Scientist: The surface this antibody Fv covers is one face of a helix and the neighboring strands and loops of its target, a PadR family transcriptional regulator from Actinoplanes rishiriensis.

The target sequence is MQRVDTTQLLKGVLDLAVLAVLRDEDGYGYDILRRLRAAGLDDVGDASVYGTLRRLFNAGFLNTYVVPSDEGPHRKYYALNAAGRAELQRSGKIWQGFASIMEDLLRDRGAA

The starting binder is VH: QVQLQQSDAELVKPGASVKISCKASGYIPPDDDIHWVKQKPEQGLEWIGYINLFDGFAKYNEKFKGKATLTADKSSSTAYMQLNSLTSEDSAVYFCKMELIMYWGQGTTLTVSS VL: DIVMTQSQKFMSTSLGNRVSVTCKASQNIEKYLAWFQQKPGQSPKTLIYSATKRFSGVPDRFTGSGSGTDFTLTINNVQSEDLAEYFCQQQFRLPFTFGGGTKLEIK

A model of the two together, with the target as the first chain:
Amino acid sequence: MQRVDTTQLLKGVLDLAVLAVLRDEDGYGYDILRRLRAAGLDDVGDASVYGTLRRLFNAGFLNTYVVPSDEGPHRKYYALNAAGRAELQRSGKIWQGFASIMEDLLRDRGAA
Amino acid sequence: QVQLQQSDAELVKPGASVKISCKASGYIPPDDDIHWVKQKPEQGLEWIGYINLFDGFAKYNEKFKGKATLTADKSSSTAYMQLNSLTSEDSAVYFCKMELIMYWGQGTTLTVSS
Amino acid sequence: DIVMTQSQKFMSTSLGNRVSVTCKASQNIEKYLAWFQQKPGQSPKTLIYSATKRFSGVPDRFTGSGSGTDFTLTINNVQSEDLAEYFCQQQFRLPFTFGGGTKLEIK
Repeated sequence: MQRVDTTQLLKGVLDLAVLAVLRDEDGYGYDILRRLRAAGLDDVGDASVYGTLRRLFNAGFLNTYVVPSDEGPHRKYYALNAAGRAELQRSGKIWQGFASIMEDLLRDRGAA
Repeated sequence: QVQLQQSDAELVKPGASVKISCKASGYIPPDDDIHWVKQKPEQGLEWIGYINLFDGFAKYNEKFKGKATLTADKSSSTAYMQLNSLTSEDSAVYFCKMELIMYWGQGTTLTVSS
Repeated sequence: DIVMTQSQKFMSTSLGNRVSVTCKASQNIEKYLAWFQQKPGQSPKTLIYSATKRFSGVPDRFTGSGSGTDFTLTINNVQSEDLAEYFCQQQFRLPFTFGGGTKLEIK
């Protein structure tokens, strides 16, 4: 594990956040965006969330189903499958390790 | 309620190309996809691929790469499928459908005749 | 690719009977299976999604069951309008593949 592309880090951050949100409950795109913003990711936009959902679905981590609605638009729900749960665990560990490294690098290292 | 209207039946010569349209009416969510399916009487149904009307992103079944090209016109809510280098094996009914399980177009019959 | 097998190509029954159409996946697809009905000369119509959930407007005599690799569409109290071909489709992983179909005939 020698180098991490900045592009990969950016993808990993939003990818990981979407996986984490879907672990708790299935959701549709706007709902997922709303939950991400409620968690503090205020600057995340629609296009980024929908692009992330497509990427994760095509990678085999999500499945979708449509819920019919009598009163509004039908909604496409995204669900985390078994592969997606495994990926959340794997990517979460990588992120935690990276965050720990960065926290150490950014800390003032006086007489430690 | 979303409705899907496909273009009329086509009779074409081998080696030609054809472009089949699928117009959606009603509200379409940004992550809603148009899927294309081929049906031959004795061979059943085959998934060709999908396209997003919002951003034009397309994904193909490997079997149809090079045969089919999916495009979209967001302003008219219309998806297109172009079939190239036609042979008699391409004679079939082609369906578009909104999402995997909800709405199917009426189908477009393609006949490739020498 | 995930292979979907409908072992019975034809089934024949009488009005009021109960029939079961089976579909088997070549690998675990969890609940991500749909059932479609196609009447002669018509487009397919969705009956069941997520293996067990009836689509809006589908009569309750249609029920879906199963998960993993073995799935069943059950039609109770068969009616004359149920003359059709029935397909399963896995929606677990691209490419989304269909079963070969089961044609239901009404005596």

Colleague: Every structure and outcome here is computed, not measured, with each effect coming from a comparison of predicted interfaces. Numbering runs sequentially along each chain, not by an antibody scheme.

Scientist: The first design has heavy-chain D to Y at position 55, F to Y at 57 and E to W at 99, plus light-chain Y to F at 49. D55 and F57 meet target R54, E99 forms a salt bridge with target K76, and Y49 rests on target P68. Is it worth pursuing?

Colleague: No, it is predicted to bind far worse than the start, and the complex cannot be placed reliably. Removing two salt bridges may be responsible, but no single substitution can be blamed.

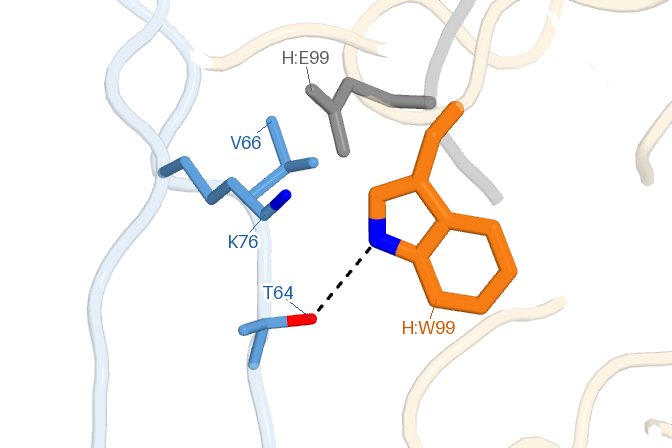
Heavy-chain E to W at position 99 near target T64, V66 and K76, with the old side chain gray, the new one orange and target residues blue. Each close-up shows one of several predicted models, with close polar atoms joined by dashes; the text goes by what most predictions agree on, which may be fewer bonds.

Scientist: Take light-chain E to Q at position 30, L to P at 94 and F to M at 96. E30 grazes target N81 and A82, while the other two lie against target F57. Does this bind more tightly than the start?

Colleague: No, much less tightly in the prediction, with no dependable binding geometry. Proline constrains the backbone and methionine lacks a ring, so together they may spoil the nonpolar cover over target F57.

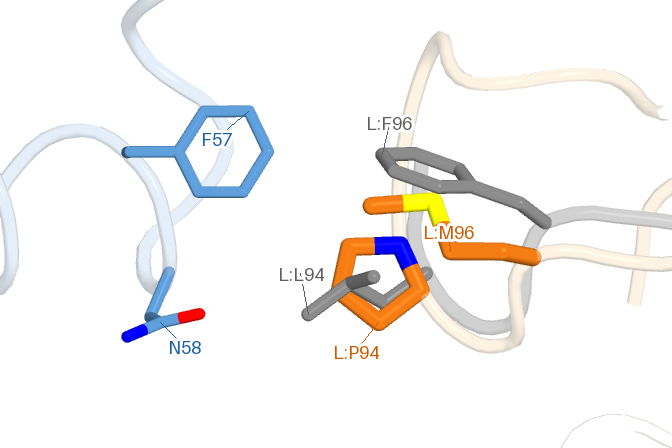
Light-chain L to P at position 94 and F to M at 96, with target F57 and N58.

Scientist: What about light-chain E to D at position 30 alone, at that faint contact with target N81 and A82? Is binding tighter?

Colleague: No, predicted binding is essentially unchanged. D30 makes no persistent contact, and heavy-chain E99 stops packing against target K76. The shorter acid seems tolerated, but the start remains the current lead.

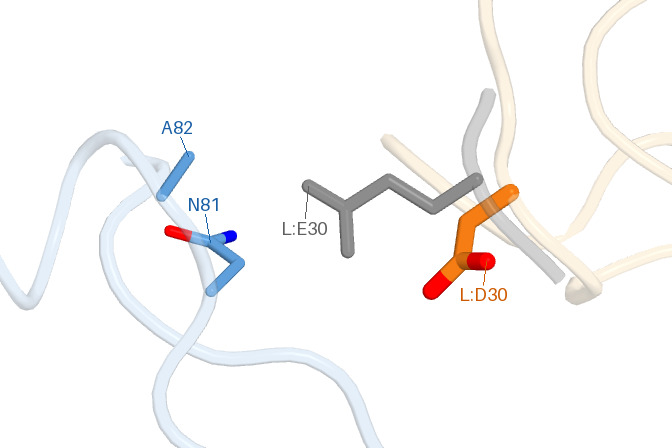
Light-chain E to D at position 30, with target N81 and A82.

Scientist: Light-chain F92 hydrogen-bonds to target N63 through the backbone. Is F to S at position 92 predicted to be the better binder?

Colleague: No, it is predicted to be comparable, and is not kept. Serine preserves the hydrogen bond, presumably because a backbone interaction does not need the ring.

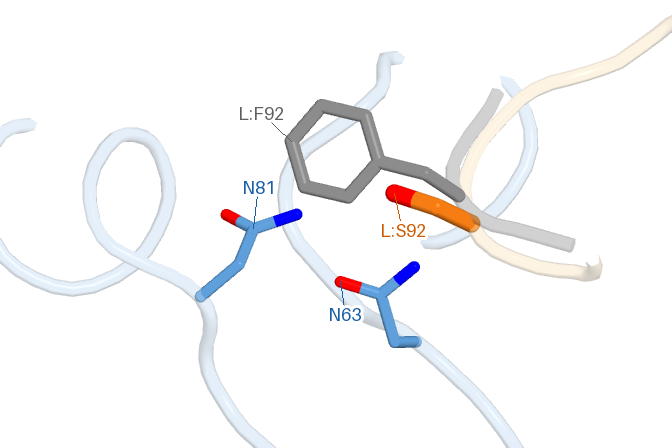
Light-chain F to S at position 92, with target N63 and N81.

Scientist: Heavy-chain E99 has that salt bridge to target K76. Is binding worse or better with E to L at position 99?

Colleague: Better, by prediction, and this becomes the current lead. L99 settles against target V66 and H74. Nonpolar packing probably pays more here than the ion pair, since a partly buried acid must shed water. Heavy-chain D33 also still offers the lysine a countercharge.

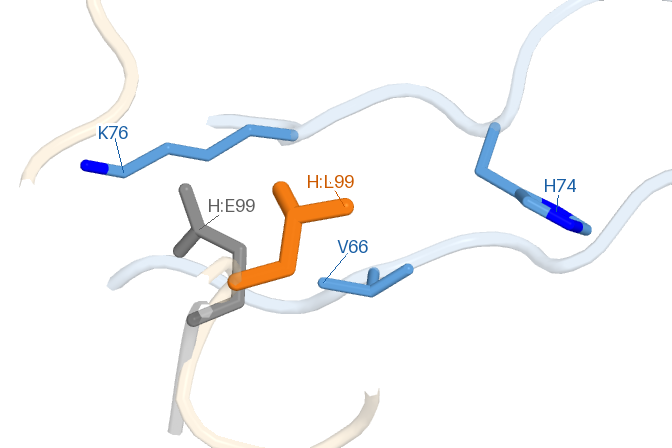
Heavy-chain E to L at position 99, with target V66, H74 and K76.

Scientist: On that lead, consider heavy-chain D to A at position 55 and Y to T at 103, with light-chain F to G at 92. D55 pairs with target R54, Y103 brushes target H74, and F92 packs and hydrogen-bonds at target N63. Is this one worth pursuing?

Colleague: No, predicted binding is far worse, and the model settles on no convincing complex. Losing the R54 salt bridge is one plausible cause, and a floppier loop from glycine is another.

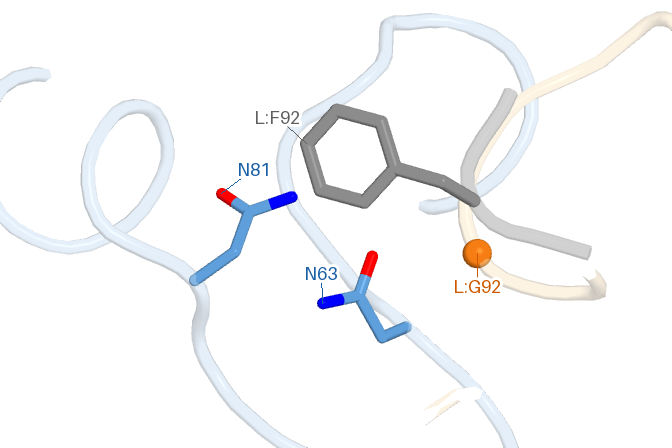
Light-chain F to G at position 92, with target N63 and N81.

Scientist: Now heavy-chain D to G at position 31 and D to E at 32, with light-chain E to H at 30. D31 touches target Y50 and hydrogen-bonds to target Y78 and, through backbone, K76. D32 only skims target K76, as E30 does N81 and A82. Does it bind more tightly than the current lead?

Colleague: No, it is expected to bind far less tightly, and its placement is uncertain. Glycine removes a well-connected side chain, which may matter, though the other substitutions could contribute.

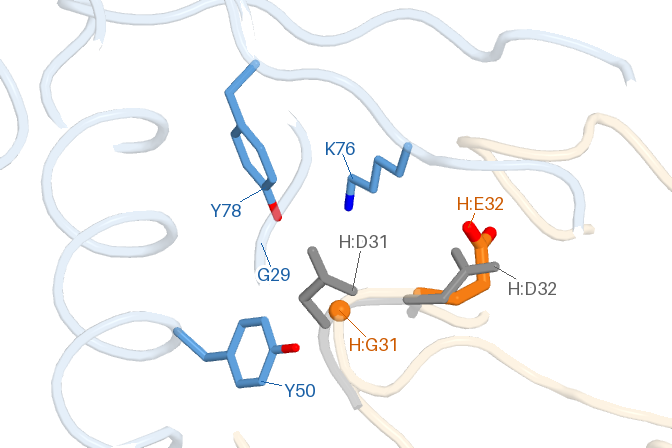
Heavy-chain D to G at position 31 and D to E at 32, laid onto the earlier design's pose, with target G29, Y50, K76 and Y78.

Scientist: Light-chain E30 still only grazes target N81 and A82. With E to G at position 30 alone, is binding tighter?

Colleague: No, predicted binding is much weaker. G30 has no lasting target contact, but neither does the tolerated aspartate, so contacts do not explain this. Glycine may loosen the loop, or the negative charge may matter.

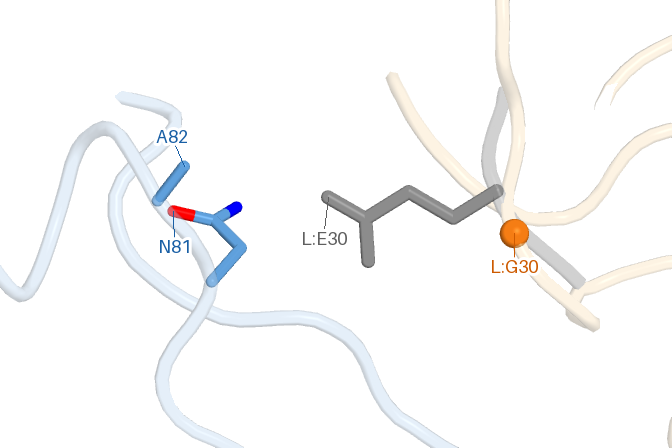
Light-chain E to G at position 30, with target N81 and A82.

Scientist: Another design has heavy-chain F to Y at position 57 and M to L at 102, with light-chain K to G at 31 and Q to V at 91. Heavy-chain F57 lies on target R54 and M102 on target V66 and H74. K31 has no steady partner, and Q91 now just brushes target N63. Is it predicted to be the better binder?

Colleague: Yes, predicted better, so all four substitutions enter the current lead. Y57 and L102 keep the same partners, G31 stays free, and V91 lightly touches target T64. Heavy-chain L100 gains packing on target K76. A snugger fit along the strands is possible, but the credit cannot be divided.

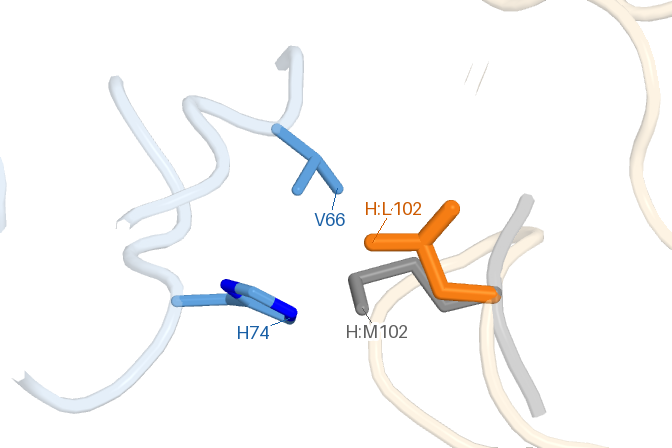
Heavy-chain M to L at position 102, with target V66 and H74.

Scientist: Take heavy-chain Y to F at position 57, L to E at 99 and L to I at 100, with light-chain L to P at 94. In that order, the old residues contact target R54, H74, the T64 to V66 stretch plus K76, and F57. Is binding worse or better?

Colleague: Far worse, the prediction says. E99 regains the target K76 salt bridge, and heavy-chain F57 touches target R54 and N58. However, I100 leaves target T64 and Y65 for H74 and R75, and P94 loses target F57. The lost nonpolar coverage probably outweighs the ion pair.

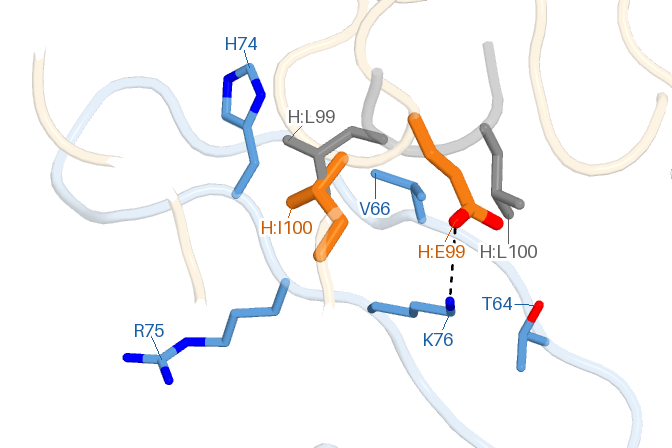
Heavy-chain L to I at position 100 and L to E at 99, with the old binder laid onto the new pose beside target T64, V66, H74, R75 and K76.

Scientist: Suppose heavy-chain Y to F at position 57 and L to E at 99 come instead with heavy-chain L to E at 100 and light-chain R to N at 93. The heavy-chain residues start from those same contacts, and R93 skims target G60 and N81. Is that worth pursuing?

Colleague: No, it is predicted to bind worse. E99 again pairs with target K76, and E100 trades its broad packing for a hydrogen bond to target T64. N93 only brushes target N63. Two acids likely suit this partly nonpolar patch poorly, even though heavy-chain P29 and D32 gain contact with target H74.

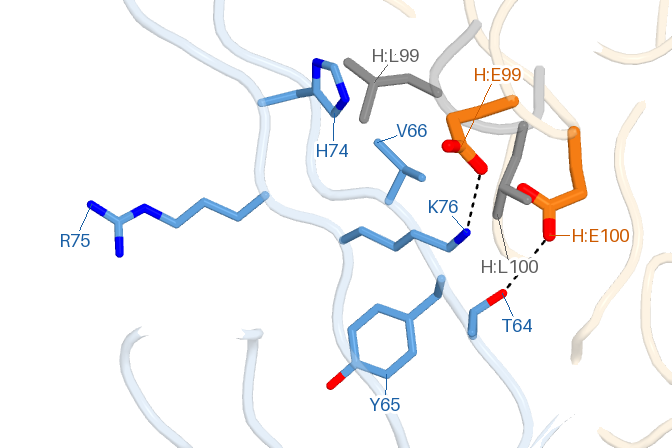
Heavy-chain L to E at positions 99 and 100, with target T64, Y65, V66, H74, R75 and K76.

Scientist: Consider heavy-chain Y to D at position 57 and L to D at 99, with light-chain R to Q at 93. The old residues lie on target R54, on target H74, and loosely by target G60 and N81. Does it bind more tightly than the current lead?

Colleague: No, far less tightly as modelled. D57 and D99 form salt bridges with target R54 and K76, while Q93 finds no stable partner. Light-chain Y32 loses target T64 and Y65, and heavy-chain L100 loses target K76. The added charge pairs apparently cannot replace that packing.

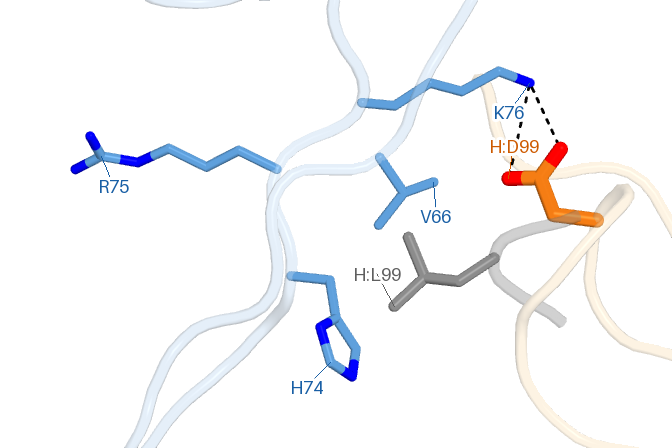
Heavy-chain L to D at position 99, with target V66, H74, R75 and K76.

Scientist: Then there is heavy-chain D to Y at position 31, with light-chain Y to M at 49 and L to Y at 94. D31 contacts target Y50, K76 and Y78, Y49 sits on target P68, and L94 on target F57. Is binding tighter?

Colleague: Yes, it is predicted to bind more tightly, and all three substitutions pass into the current lead. Y31 lies against target D46 and Y50, M49 reaches target V66 as well as P68, and Y94 meets target F57. Heavy-chain D32 gains a salt bridge to target K76. Rings meeting rings may offset the lost hydrogen bonds, though no substitution is isolated.

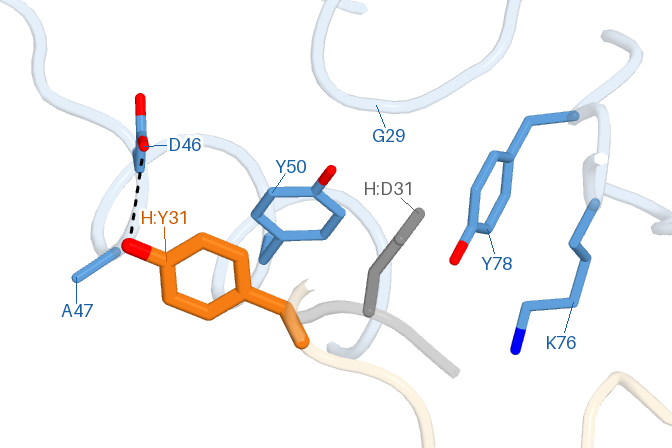
Heavy-chain D to Y at position 31, with target G29, D46, A47, Y50, K76 and Y78.

Scientist: Light-chain F92 packs on target N63 and keeps its backbone hydrogen bond there. Is F to N at position 92 predicted to be the better binder?

Colleague: No, predicted comparable, so F92 stays. Asparagine loses the packing but retains the bond. As with serine, the backbone seems to do the work.

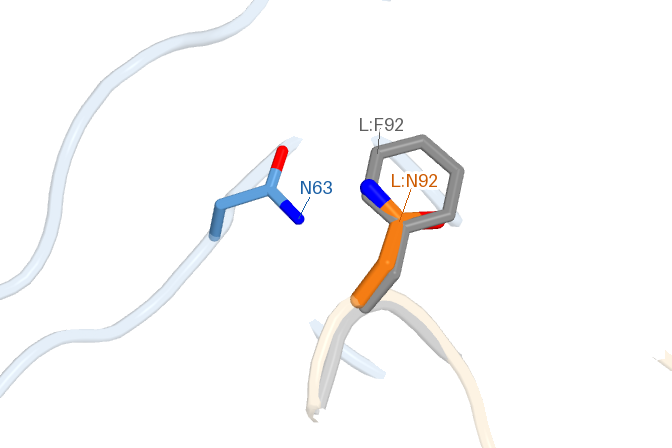
Light-chain F to N at position 92, with target N63.

Scientist: Take heavy-chain Y to R at position 31 and Y to I at 103, with light-chain F to Y at 96. Y31 covers target D46 and Y50, Y103 grazes target H74, and F96 packs against target F57. Is binding worse or better?

Colleague: Much worse in the prediction, with no trustworthy arrangement of the complex. Arginine may be unwelcome near the target's basic residues, or the added hydroxyl may crowd target F57, but the cause is unresolved.

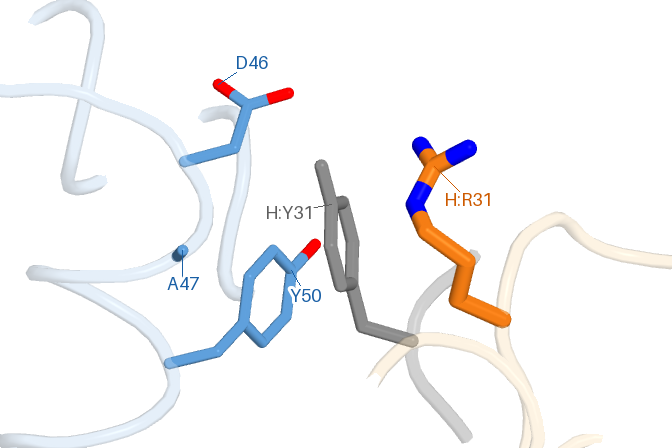
Heavy-chain Y to R at position 31, laid onto the earlier design's pose, with target D46, A47 and Y50.

Scientist: Here the substitutions are all heavy-chain: D to N at position 32, N to S at 52, Y to D at 57 and L to A at 102. D32 pairs with target K76, N52 brushes target R54, Y57 packs on it, and L102 covers target V66 and H74. Is it worth pursuing?

Colleague: No, it is expected to bind far worse, and its docking is unclear. Giving up a salt bridge and two large packing side chains together probably removes too much.

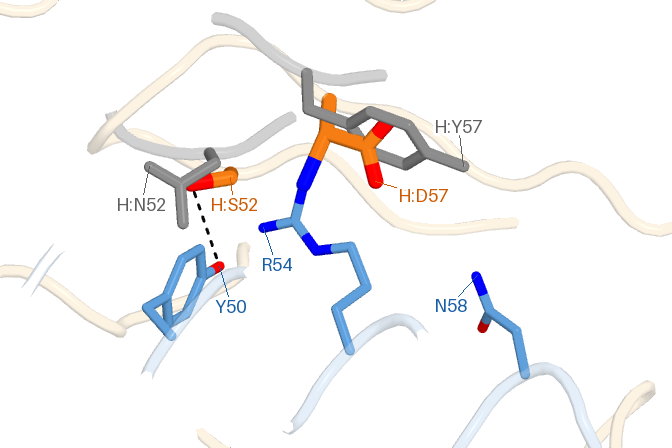
Heavy-chain Y to D at position 57 and N to S at 52, with target Y50, R54 and N58.

Scientist: Light-chain F55 now rests on target H74. Does F to Y at position 55 bind more tightly than the current lead?

Colleague: No, about as tightly by prediction, so it is not adopted. Y55 keeps the packing and adds a hydrogen bond to target H74, which may merely replace one to water.

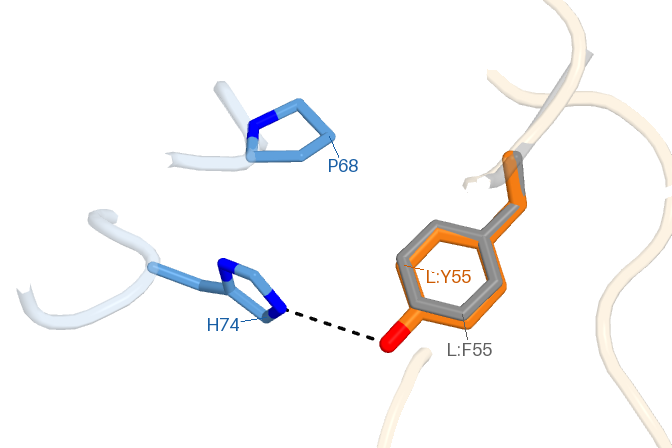
Light-chain F to Y at position 55, with target P68 and H74.

Scientist: Which design is best overall?

Colleague: The current lead, which has a confidently modelled interface and is predicted to bind far better than the start. It carries the substitutions to heavy-chain Y31, Y57, L99 and L102 and light-chain G31, M49, V91 and Y94.

Its sequence is VH: QVQLQQSDAELVKPGASVKISCKASGYIPPYDDIHWVKQKPEQGLEWIGYINLFDGYAKYNEKFKGKATLTADKSSSTAYMQLNSLTSEDSAVYFCKMLLILYWGQGTTLTVSS VL: DIVMTQSQKFMSTSLGNRVSVTCKASQNIEGYLAWFQQKPGQSPKTLIMSATKRFSGVPDRFTGSGSGTDFTLTINNVQSEDLAEYFCQQVFRYPFTFGGGTKLEIK

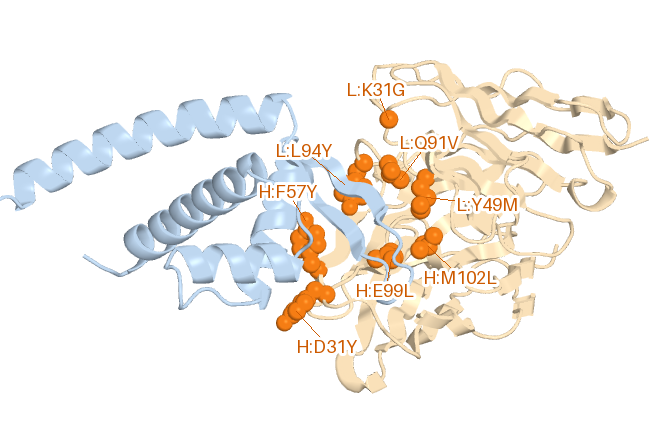
The whole final complex, with the target pale blue, the binder pale orange and side chains that differ from the start as orange spheres.

Scientist: So what does this target want from a binder?

Colleague: The predictions favor nonpolar side chains over the target patch around V66 and H74, with leucines at heavy-chain 99, 100 and 102. Only position 99 has a gain shown by a single substitution. On the target helix, they favor aromatics: heavy-chain Y31 at Y50, heavy-chain Y57 at R54, and light-chain Y94 and F96 at F57. The best design also keeps heavy-chain D32 and D33 paired with target K76, and D55 with target R54. Light-chain Y32 and M49 extend the packing along the strand toward target P68, while light-chain 92 tolerates serine or asparagine with its backbone bond to target N63 intact.

They disfavor acids at heavy-chain 99, even with a salt bridge, and glycine at light-chain 30. On the weaker evidence of combined substitutions, they also argue against acids at heavy-chain 57 or 100, proline at light-chain 94, and removing the acid at heavy-chain 55.